Scientist: The target is a bacterial restriction endonuclease, or possibly one domain of it: MENGLSIGKDNVVSLVTDKGVGDLLKPLSKEIFLFDSYVAGTTHLDDDSVLNEIKKGDKLTLRREDNKFDANAILVLTSENKKLGYVPEKDNIVFSRLMDAGKLLVAKINRIDHKGSFTQINIGIYLVDF

The starting design is an 81-residue helical minibinder: PPDGPLTEEERRWGDTMVELYAVVAENPEEDEEDPYDGLFEAFLSQMVRHLLAQGRARTPEEAERRLRELIAYAKERAARQ

The two are predicted to dock like this:
């Protein structure tokens, strides 16, 4: 059924509910703010050169990880799939359940503070809504 | 609410809260330690700040009233499932 054509000449987003078309849906997606958090575990990276490559505004990938220490573990990765760390355990349960229910979440860097050998990365977590 | 209909972002945020509520209700077998009760208030608080920063609300109270109406709607929809 092709009646899902966008009618809006402006900002009206029309979701084609009868058919999913992957690349066609990208221009219609929106990022809905959910929560401000940070990246945990930046001091334990195998390759910490990534900490000098990131900048404010970078979009980050969130990925569920099978992790015996935290059943709700969520990896934080750069767009080049380099590990930055994890969503903190104290913040991750709701997001892990949303992701397990099939929702796409992304993060964006709000601020980076280099505090000697420690790098603090503040992120916003967003729902990608098609 | 003083100045018109909910924005598309506000409406989709409400739909997200409905879905979150449904996901929580679907897994009741764990102890209900109720970290989820506080999570709705935390999400509300963060969205209030977001709306104020966007200029979509004039006061925190106005933003909070609109968003609590969305939460009530989300809970009503979830209860009908």
């Amino acid at each position: 059924m092709e009646n899902g054509l966008s009618i809006g000449k402006d900002n009206v987003v029309s979701l084609v509910t009868d058919k999913g078309v992957g690349d066609l849906l990208k221009p219609l997606s929106k990022e809905i703010f959910l929560f401000d958090s940070y990246v945990a575990g930046t001091t334990h990276l195998d390759d910490d050169s990534v900490l000098n490559e990131i900048k404010k505004g970078d979009k980050l990938t969130l990925r569920r990880e099978d992790n015996k220490f935290d059943a709700n573990a969520i990896l934080v990765l750069t767009s080049e799939n380099k590990k930055l760390g994890y969503v903190p355990e104290k913040d991750n349960i709701v997001f892990s359940r949303l992701m397990d229910a099939g929702k796409l979440l992304v993060a964006k860097i709000n601020r980076i503070d280099h505090k000697g050998s420690f790098t603090q990365i503040n992120i916003g977590i967003y729902l990608v809504d098609f | 609410p003083p100045d018109g209909p909910l924005t598309e972002e506000e409406r989709r945020w409400g739909d997200t809260m409905v879905e979150l509520y449904a996901v929580v209700a679907e897994n009741p077998e764990e102890d209900e330690e109720d970290p989820y009760d506080g999570l709705f208030e935390a999400f509300l608080s963060q969205m209030v700040r977001h709306l104020l920063a966007q200029g979509r609300a004039r006061t925190p109270e106005e933003a909070e009233r609109r968003l609590r109406e969305l939460i009530a709607y989300a809970k009503e929809r979830a209860a009908r499932q």

Where does it sit?

Colleague: Against a target strand, K30 to D36, a helix running from I93 through L98, and nearby K103, L127 and D129. All structures and outcomes here come from computation, not measurement.

Scientist: Binder E8 and R12 form salt bridges with target K30 and D129, while L20 touches target V94 and L98. Are E8Q, R12S and L20R likely to reinforce the interaction?

Colleague: No, they likely undermine it, and no reliable pose emerges. Removing two bridges and pushing charge into a hydrophobic patch could both hurt.

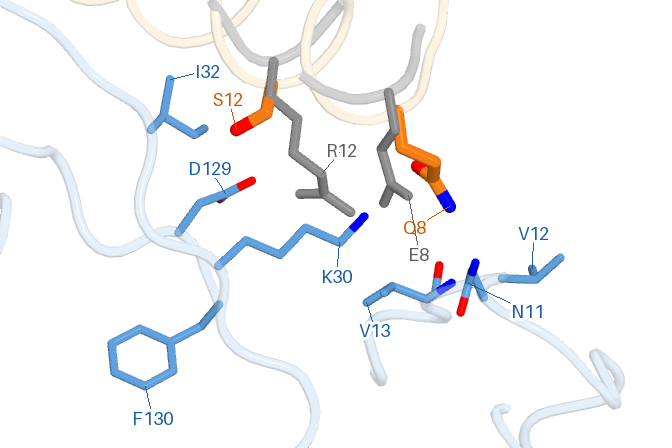
R12S and E8Q overlaid on the reference pose near target K30 and D129, with old side chains gray, new ones orange and target residues blue. These views use one predicted model apiece and draw its polar contacts as dashes; the description keeps to bonds found in a majority of the models.

Scientist: Binder W13 grazes target I32 and F33. Q46 contacts target F33, F35 and D36, hydrogen-bonding to D36's backbone. Do W13Y and Q46T weaken or strengthen binding?

Colleague: They are predicted to weaken it, leaving placement uncertain. Threonine may be too short to reach the strand.

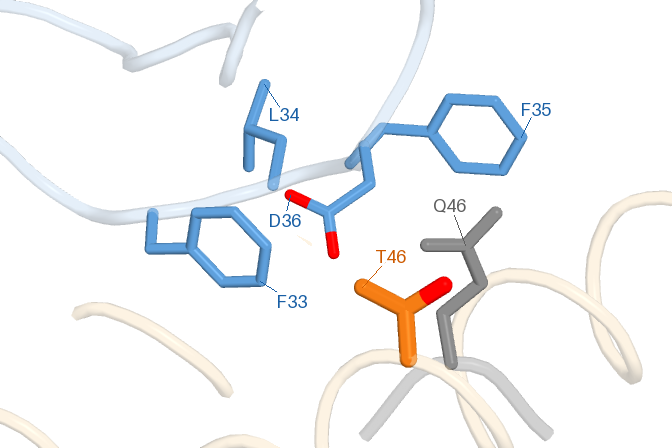
Q46T beside target F33, F35 and D36.

Scientist: How would you describe the impact of W13R alone, replacing that lightly touching ring?

Colleague: Negative, most likely, with no dependable pose. Tryptophan's aromatic bulk may matter more than its faint contacts suggest.

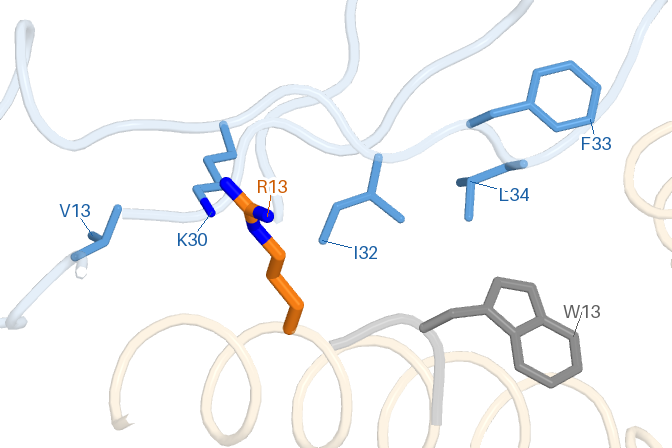
W13R overlaid on the reference pose near target I32 and F33.

Scientist: Binder E9 has no steady contact, R12 pairs with target D129, and L20 meets target V94 and L98. Is binding preserved with E9D, R12H and L20M?

Colleague: Essentially preserved, by prediction, so the start remains the reference. D9 bridges to target K30, H12 touches target K30 and I32, and M20 keeps only target L98. Gains may offset losses.

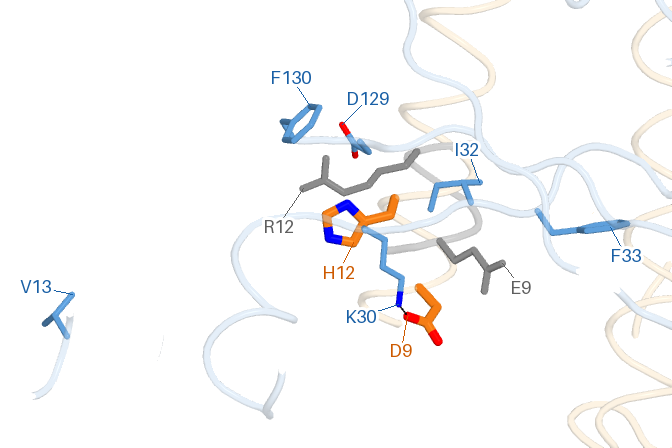
R12H and E9D near target K30, I32 and D129.

Scientist: Binder V18 lacks steady contact, while Q46 lies against the strand. Which way do V18L and Q46E shift affinity?

Colleague: Downward, as modelled, and the pose is unresolved. Glutamate may be repelled by target D36.

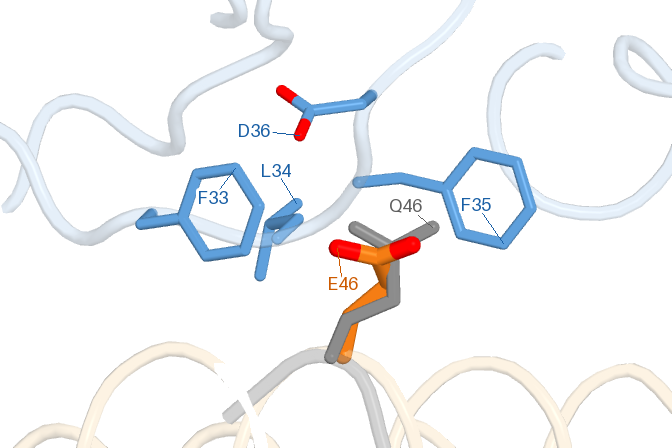
Q46E overlaid on the reference pose near target F35 and D36.

Scientist: Binder F43 nestles among target L34, F35, V94 and F95; Q46 and H50 share target F33. Are F43L, Q46D and H50D tolerated?

Colleague: No, predicted affinity falls, with no clear placement. Leucine may underfill the pocket, and the aspartates bring negative charge toward target D36.

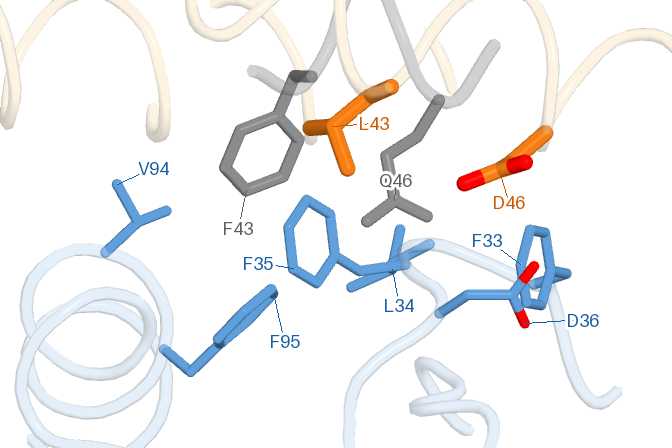
F43L and Q46D near target F35, D36 and F95.

Scientist: Binder L39 touches target V94, H50 touches target F33, and L70 has no steady contact. Are L39A, H50R and L70M likely to reinforce the interaction?

Colleague: Yes, likely reinforced, and this variant becomes the reference. A39 and R50 keep those partners, and binder W13 gains a hydrogen bond to target F33's backbone. Arginine may suit nearby target D36, though no mutation is isolated.

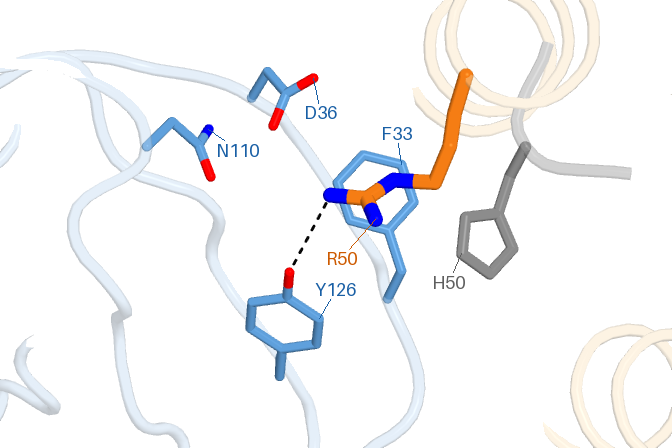
H50R near target F33, D36 and Y126.

Scientist: Binder Y36 rests on target I93 and R97, hydrogen-bonding to the latter. Does Y36I weaken or strengthen binding?

Colleague: It strengthens predicted binding and is kept. I36 only brushes target V94 and R97, but binder L20 reaches target L127 and binder E32 bridges to R97. Losing the ring may let the helices settle better.

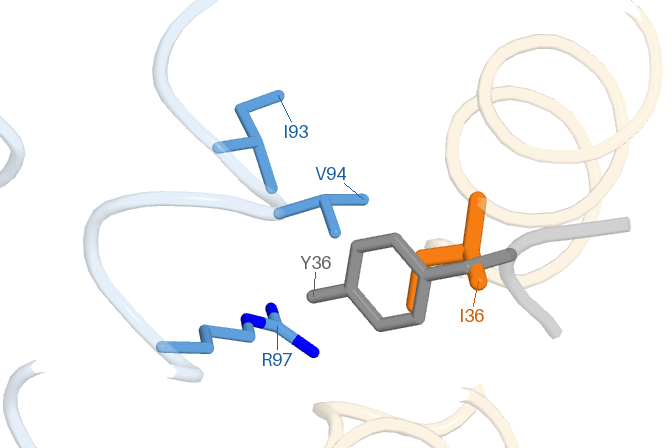
Y36I beside target I93, V94 and R97.

Scientist: Binder R12 meets target K30 and D129, T16 meets target I32, and L20 spans target L34, L98, K103 and L127. What is the impact of R12N, T16L and L20M?

Colleague: Strongly negative, most likely. L16 adds target L34 and L127, but N12 disengages, M20 keeps only target L98, and binder W13 loses its hydrogen bond. The extra packing apparently cannot compensate.

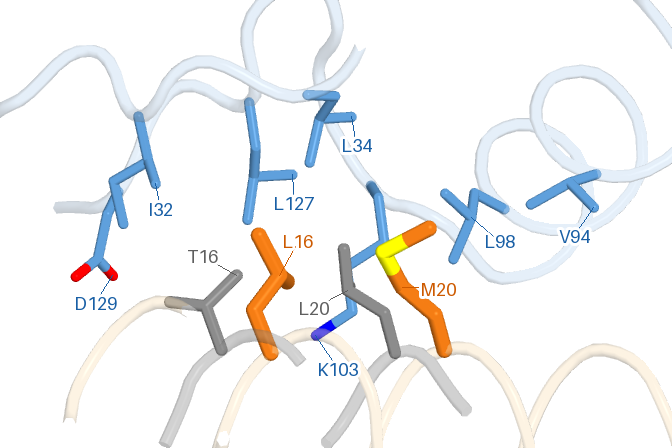
L20M and T16L near target L34, L98 and L127.

Scientist: Binder E32, A42 and R50 contact target R97, F35 and F33, respectively. Is binding preserved with E32M, A42Y and R50L?

Colleague: No, predicted binding is greatly reduced, without a trustworthy pose. Methionine cannot form the salt bridge, and tyrosine may crowd target F35.

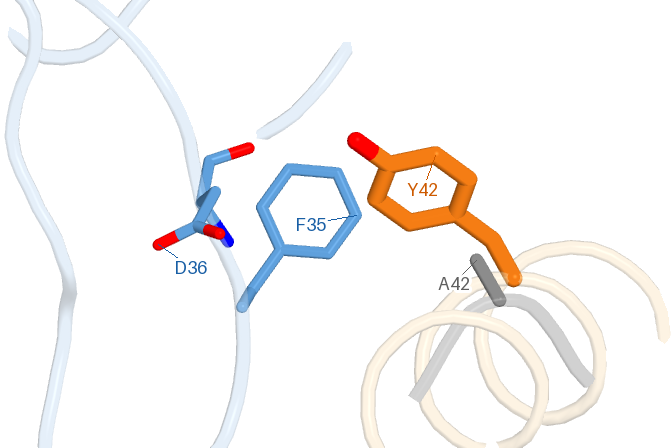
A42Y overlaid on the reference pose near target F35 and D36.

Scientist: Binder Q46 and R50 both lean on target F33. Predict how Q46V and R50H shift affinity.

Colleague: It is expected to drop steeply, and placement is uncertain. Short, branched valine may cover the strand poorly.

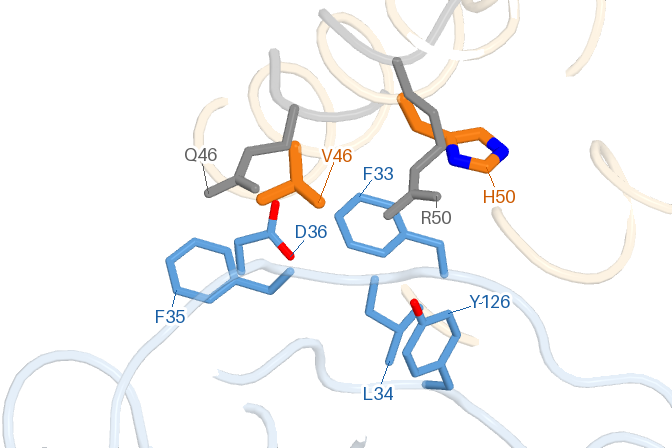
Q46V and R50H overlaid on the reference pose near target F33 and D36.

Scientist: Binder loop residues P28 and E29 lack steady contacts, while F43 fills its pocket. Are P28Q, E29I and F43Y tolerated?

Colleague: No, much predicted affinity is lost. Y43 loses target L34, and binder L20 loses target L34, K103 and L127. A hydroxyl in this nonpolar pocket may displace the binder.

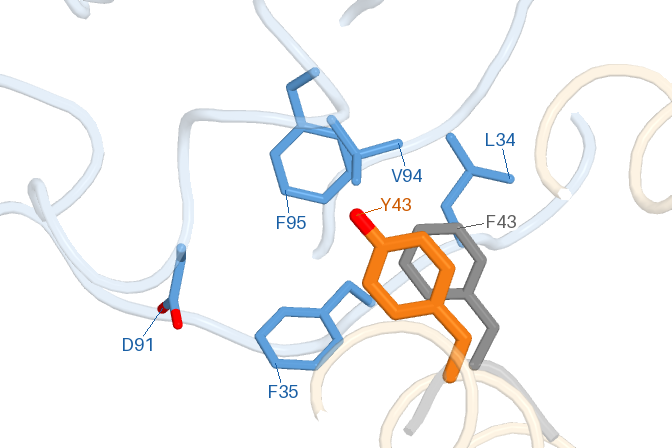
F43Y among target L34, F35, V94 and F95.

Scientist: Binder M47 skims target F33, and R50 presses against it. Are M47S and R50W likely to reinforce the interaction?

Colleague: No, they likely undermine it badly, leaving no settled pose. Serine offers little packing, and tryptophan trades flexible charge for rigid bulk, which may fit poorly.

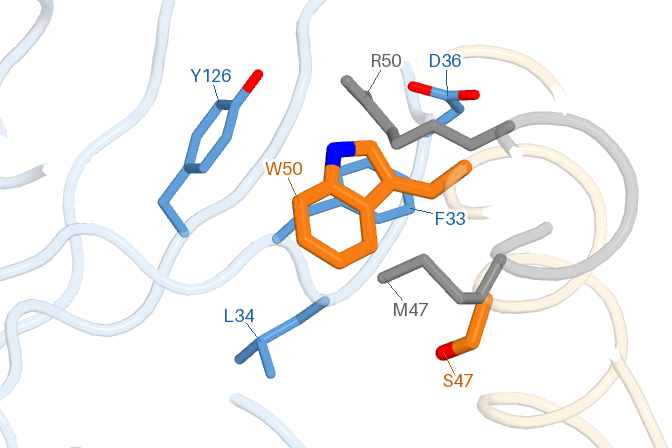
R50W and M47S near target F33, D36 and Y126.

Scientist: Binder I36 grazes target V94 and R97, with M47 and R50 at target F33. Do I36F, M47Q and R50H weaken or strengthen binding?

Colleague: They greatly weaken modelled binding. Q47 hydrogen-bonds to target F33's backbone, but binder W13 stops doing so, and binder L20 loses target L34. Restoring a ring at 36 may disturb the fit.

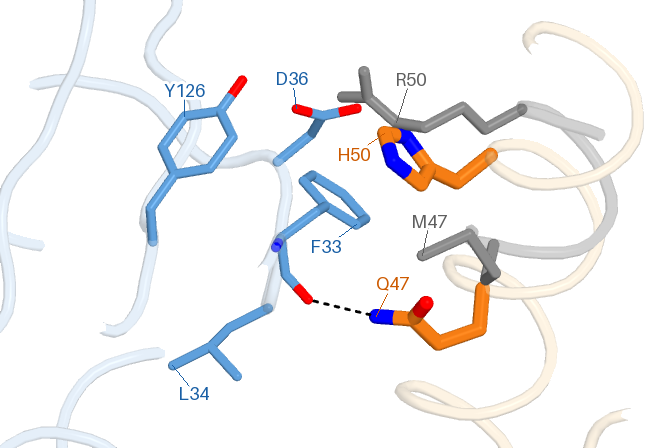
R50H and M47Q beside target F33 and Y126.

Scientist: Binder M17 brushes target L34, E19 bridges to target K103, and P28 lacks steady contact. How would you describe M17D, E19F and P28K?

Colleague: Very negative, most likely, with the pose unresolved. Losing the bridge and putting charge beside target L34 are plausible causes.

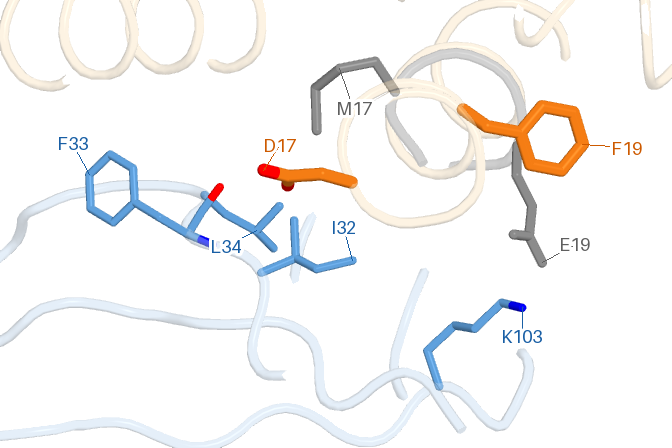
M17D and E19F overlaid on the reference pose near target L34 and K103.

Scientist: Binder A42 sits against target F35, and M47 skims target F33. Is binding preserved with A42G and M47K?

Colleague: Preserved and improved, by prediction, so both carry forward. Each only grazes its partner, binder E32 loses its bridge, and binder R12 nears like-charged target K30. These contacts don't explain the gain.

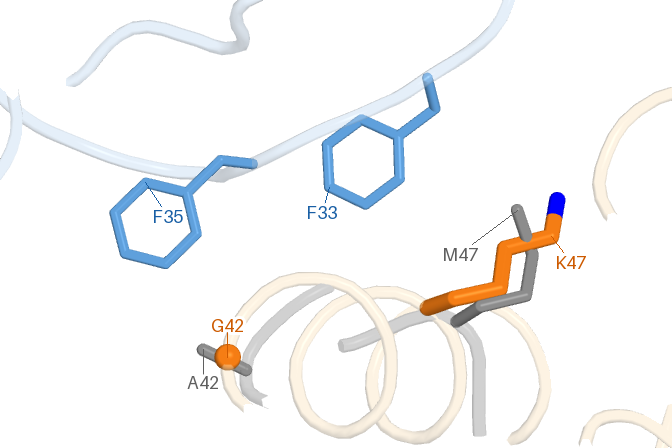
A42G and M47K near target F33 and F35.

Scientist: Binder N27 has no steady partner, while F40 touches target V94. Which way do N27D and F40M shift affinity?

Colleague: Sharply downward, as computed. Neither new residue holds a contact, and binder V24 loses target R97. Lost packing seemingly outweighs binder Q46 regaining its hydrogen bond to target D36.

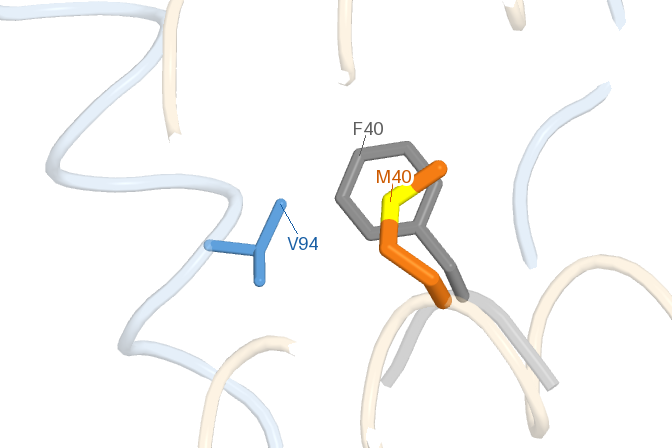
F40M near target V94.

Scientist: Binder P35 and L67 lack steady contacts, while Q46 covers target F33, F35 and D36. Are P35A, Q46H and L67A tolerated?

Colleague: Yes, predicted affinity even improves, and they are kept. H46 retains those partners, A35 reaches target I93, and binder E32 touches I93 and bridges to target R97 again. Histidine may preserve strand coverage while removing proline lets the helix adjust.

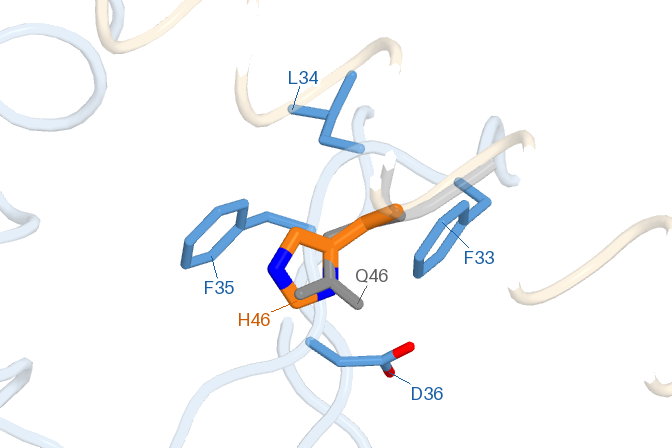
Q46H beside target F33, F35 and D36.

Scientist: Which design is best overall?

Colleague: That variant, predicted to bind far better than the start. It carries P35A, Y36I, L39A, A42G, Q46H, M47K, H50R, L67A and L70M: PPDGPLTEEERRWGDTMVELYAVVAENPEEDEEDAIDGAFEGFLSHKVRRLLAQGRARTPEEAERRAREMIAYAKERAARQ

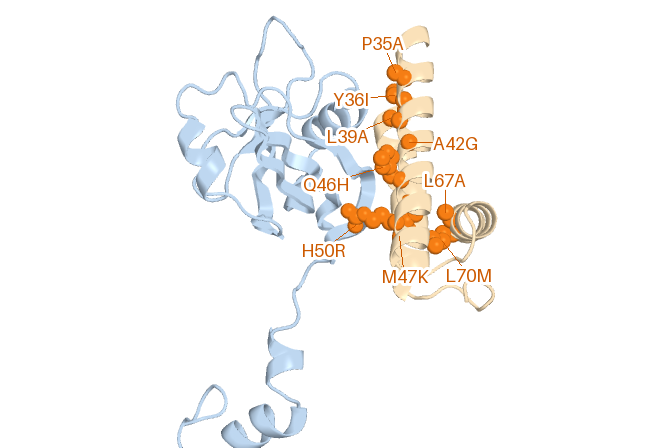
The final complex, with the target pale blue, the binder pale orange and changed side chains as orange spheres.

Scientist: What does this target want from a binder?

Colleague: The predictions favor a hydrophobic center: binder F43 between the target's strand and helix, F40 and I36 on target V94, and L20, V23 and V24 around target L98. Along the strand, they favor binder W13 hydrogen-bonding to the backbone, histidine at 46, and R50, which now touches target F33, bridges to target D36 and hydrogen-bonds to target Y126. Around the rim, binder R12, E19 and E32 complement the charges of target D129, K103 and R97.

Most mutations come in groups, so individual lessons are tentative. Still, the predictions favor small residues at binder positions 35, 39 and 42. They disfavor aromatic rings at 36, arginine at 13, acidic or short branched residues at 46, and replacing the phenylalanine at 40 or 43.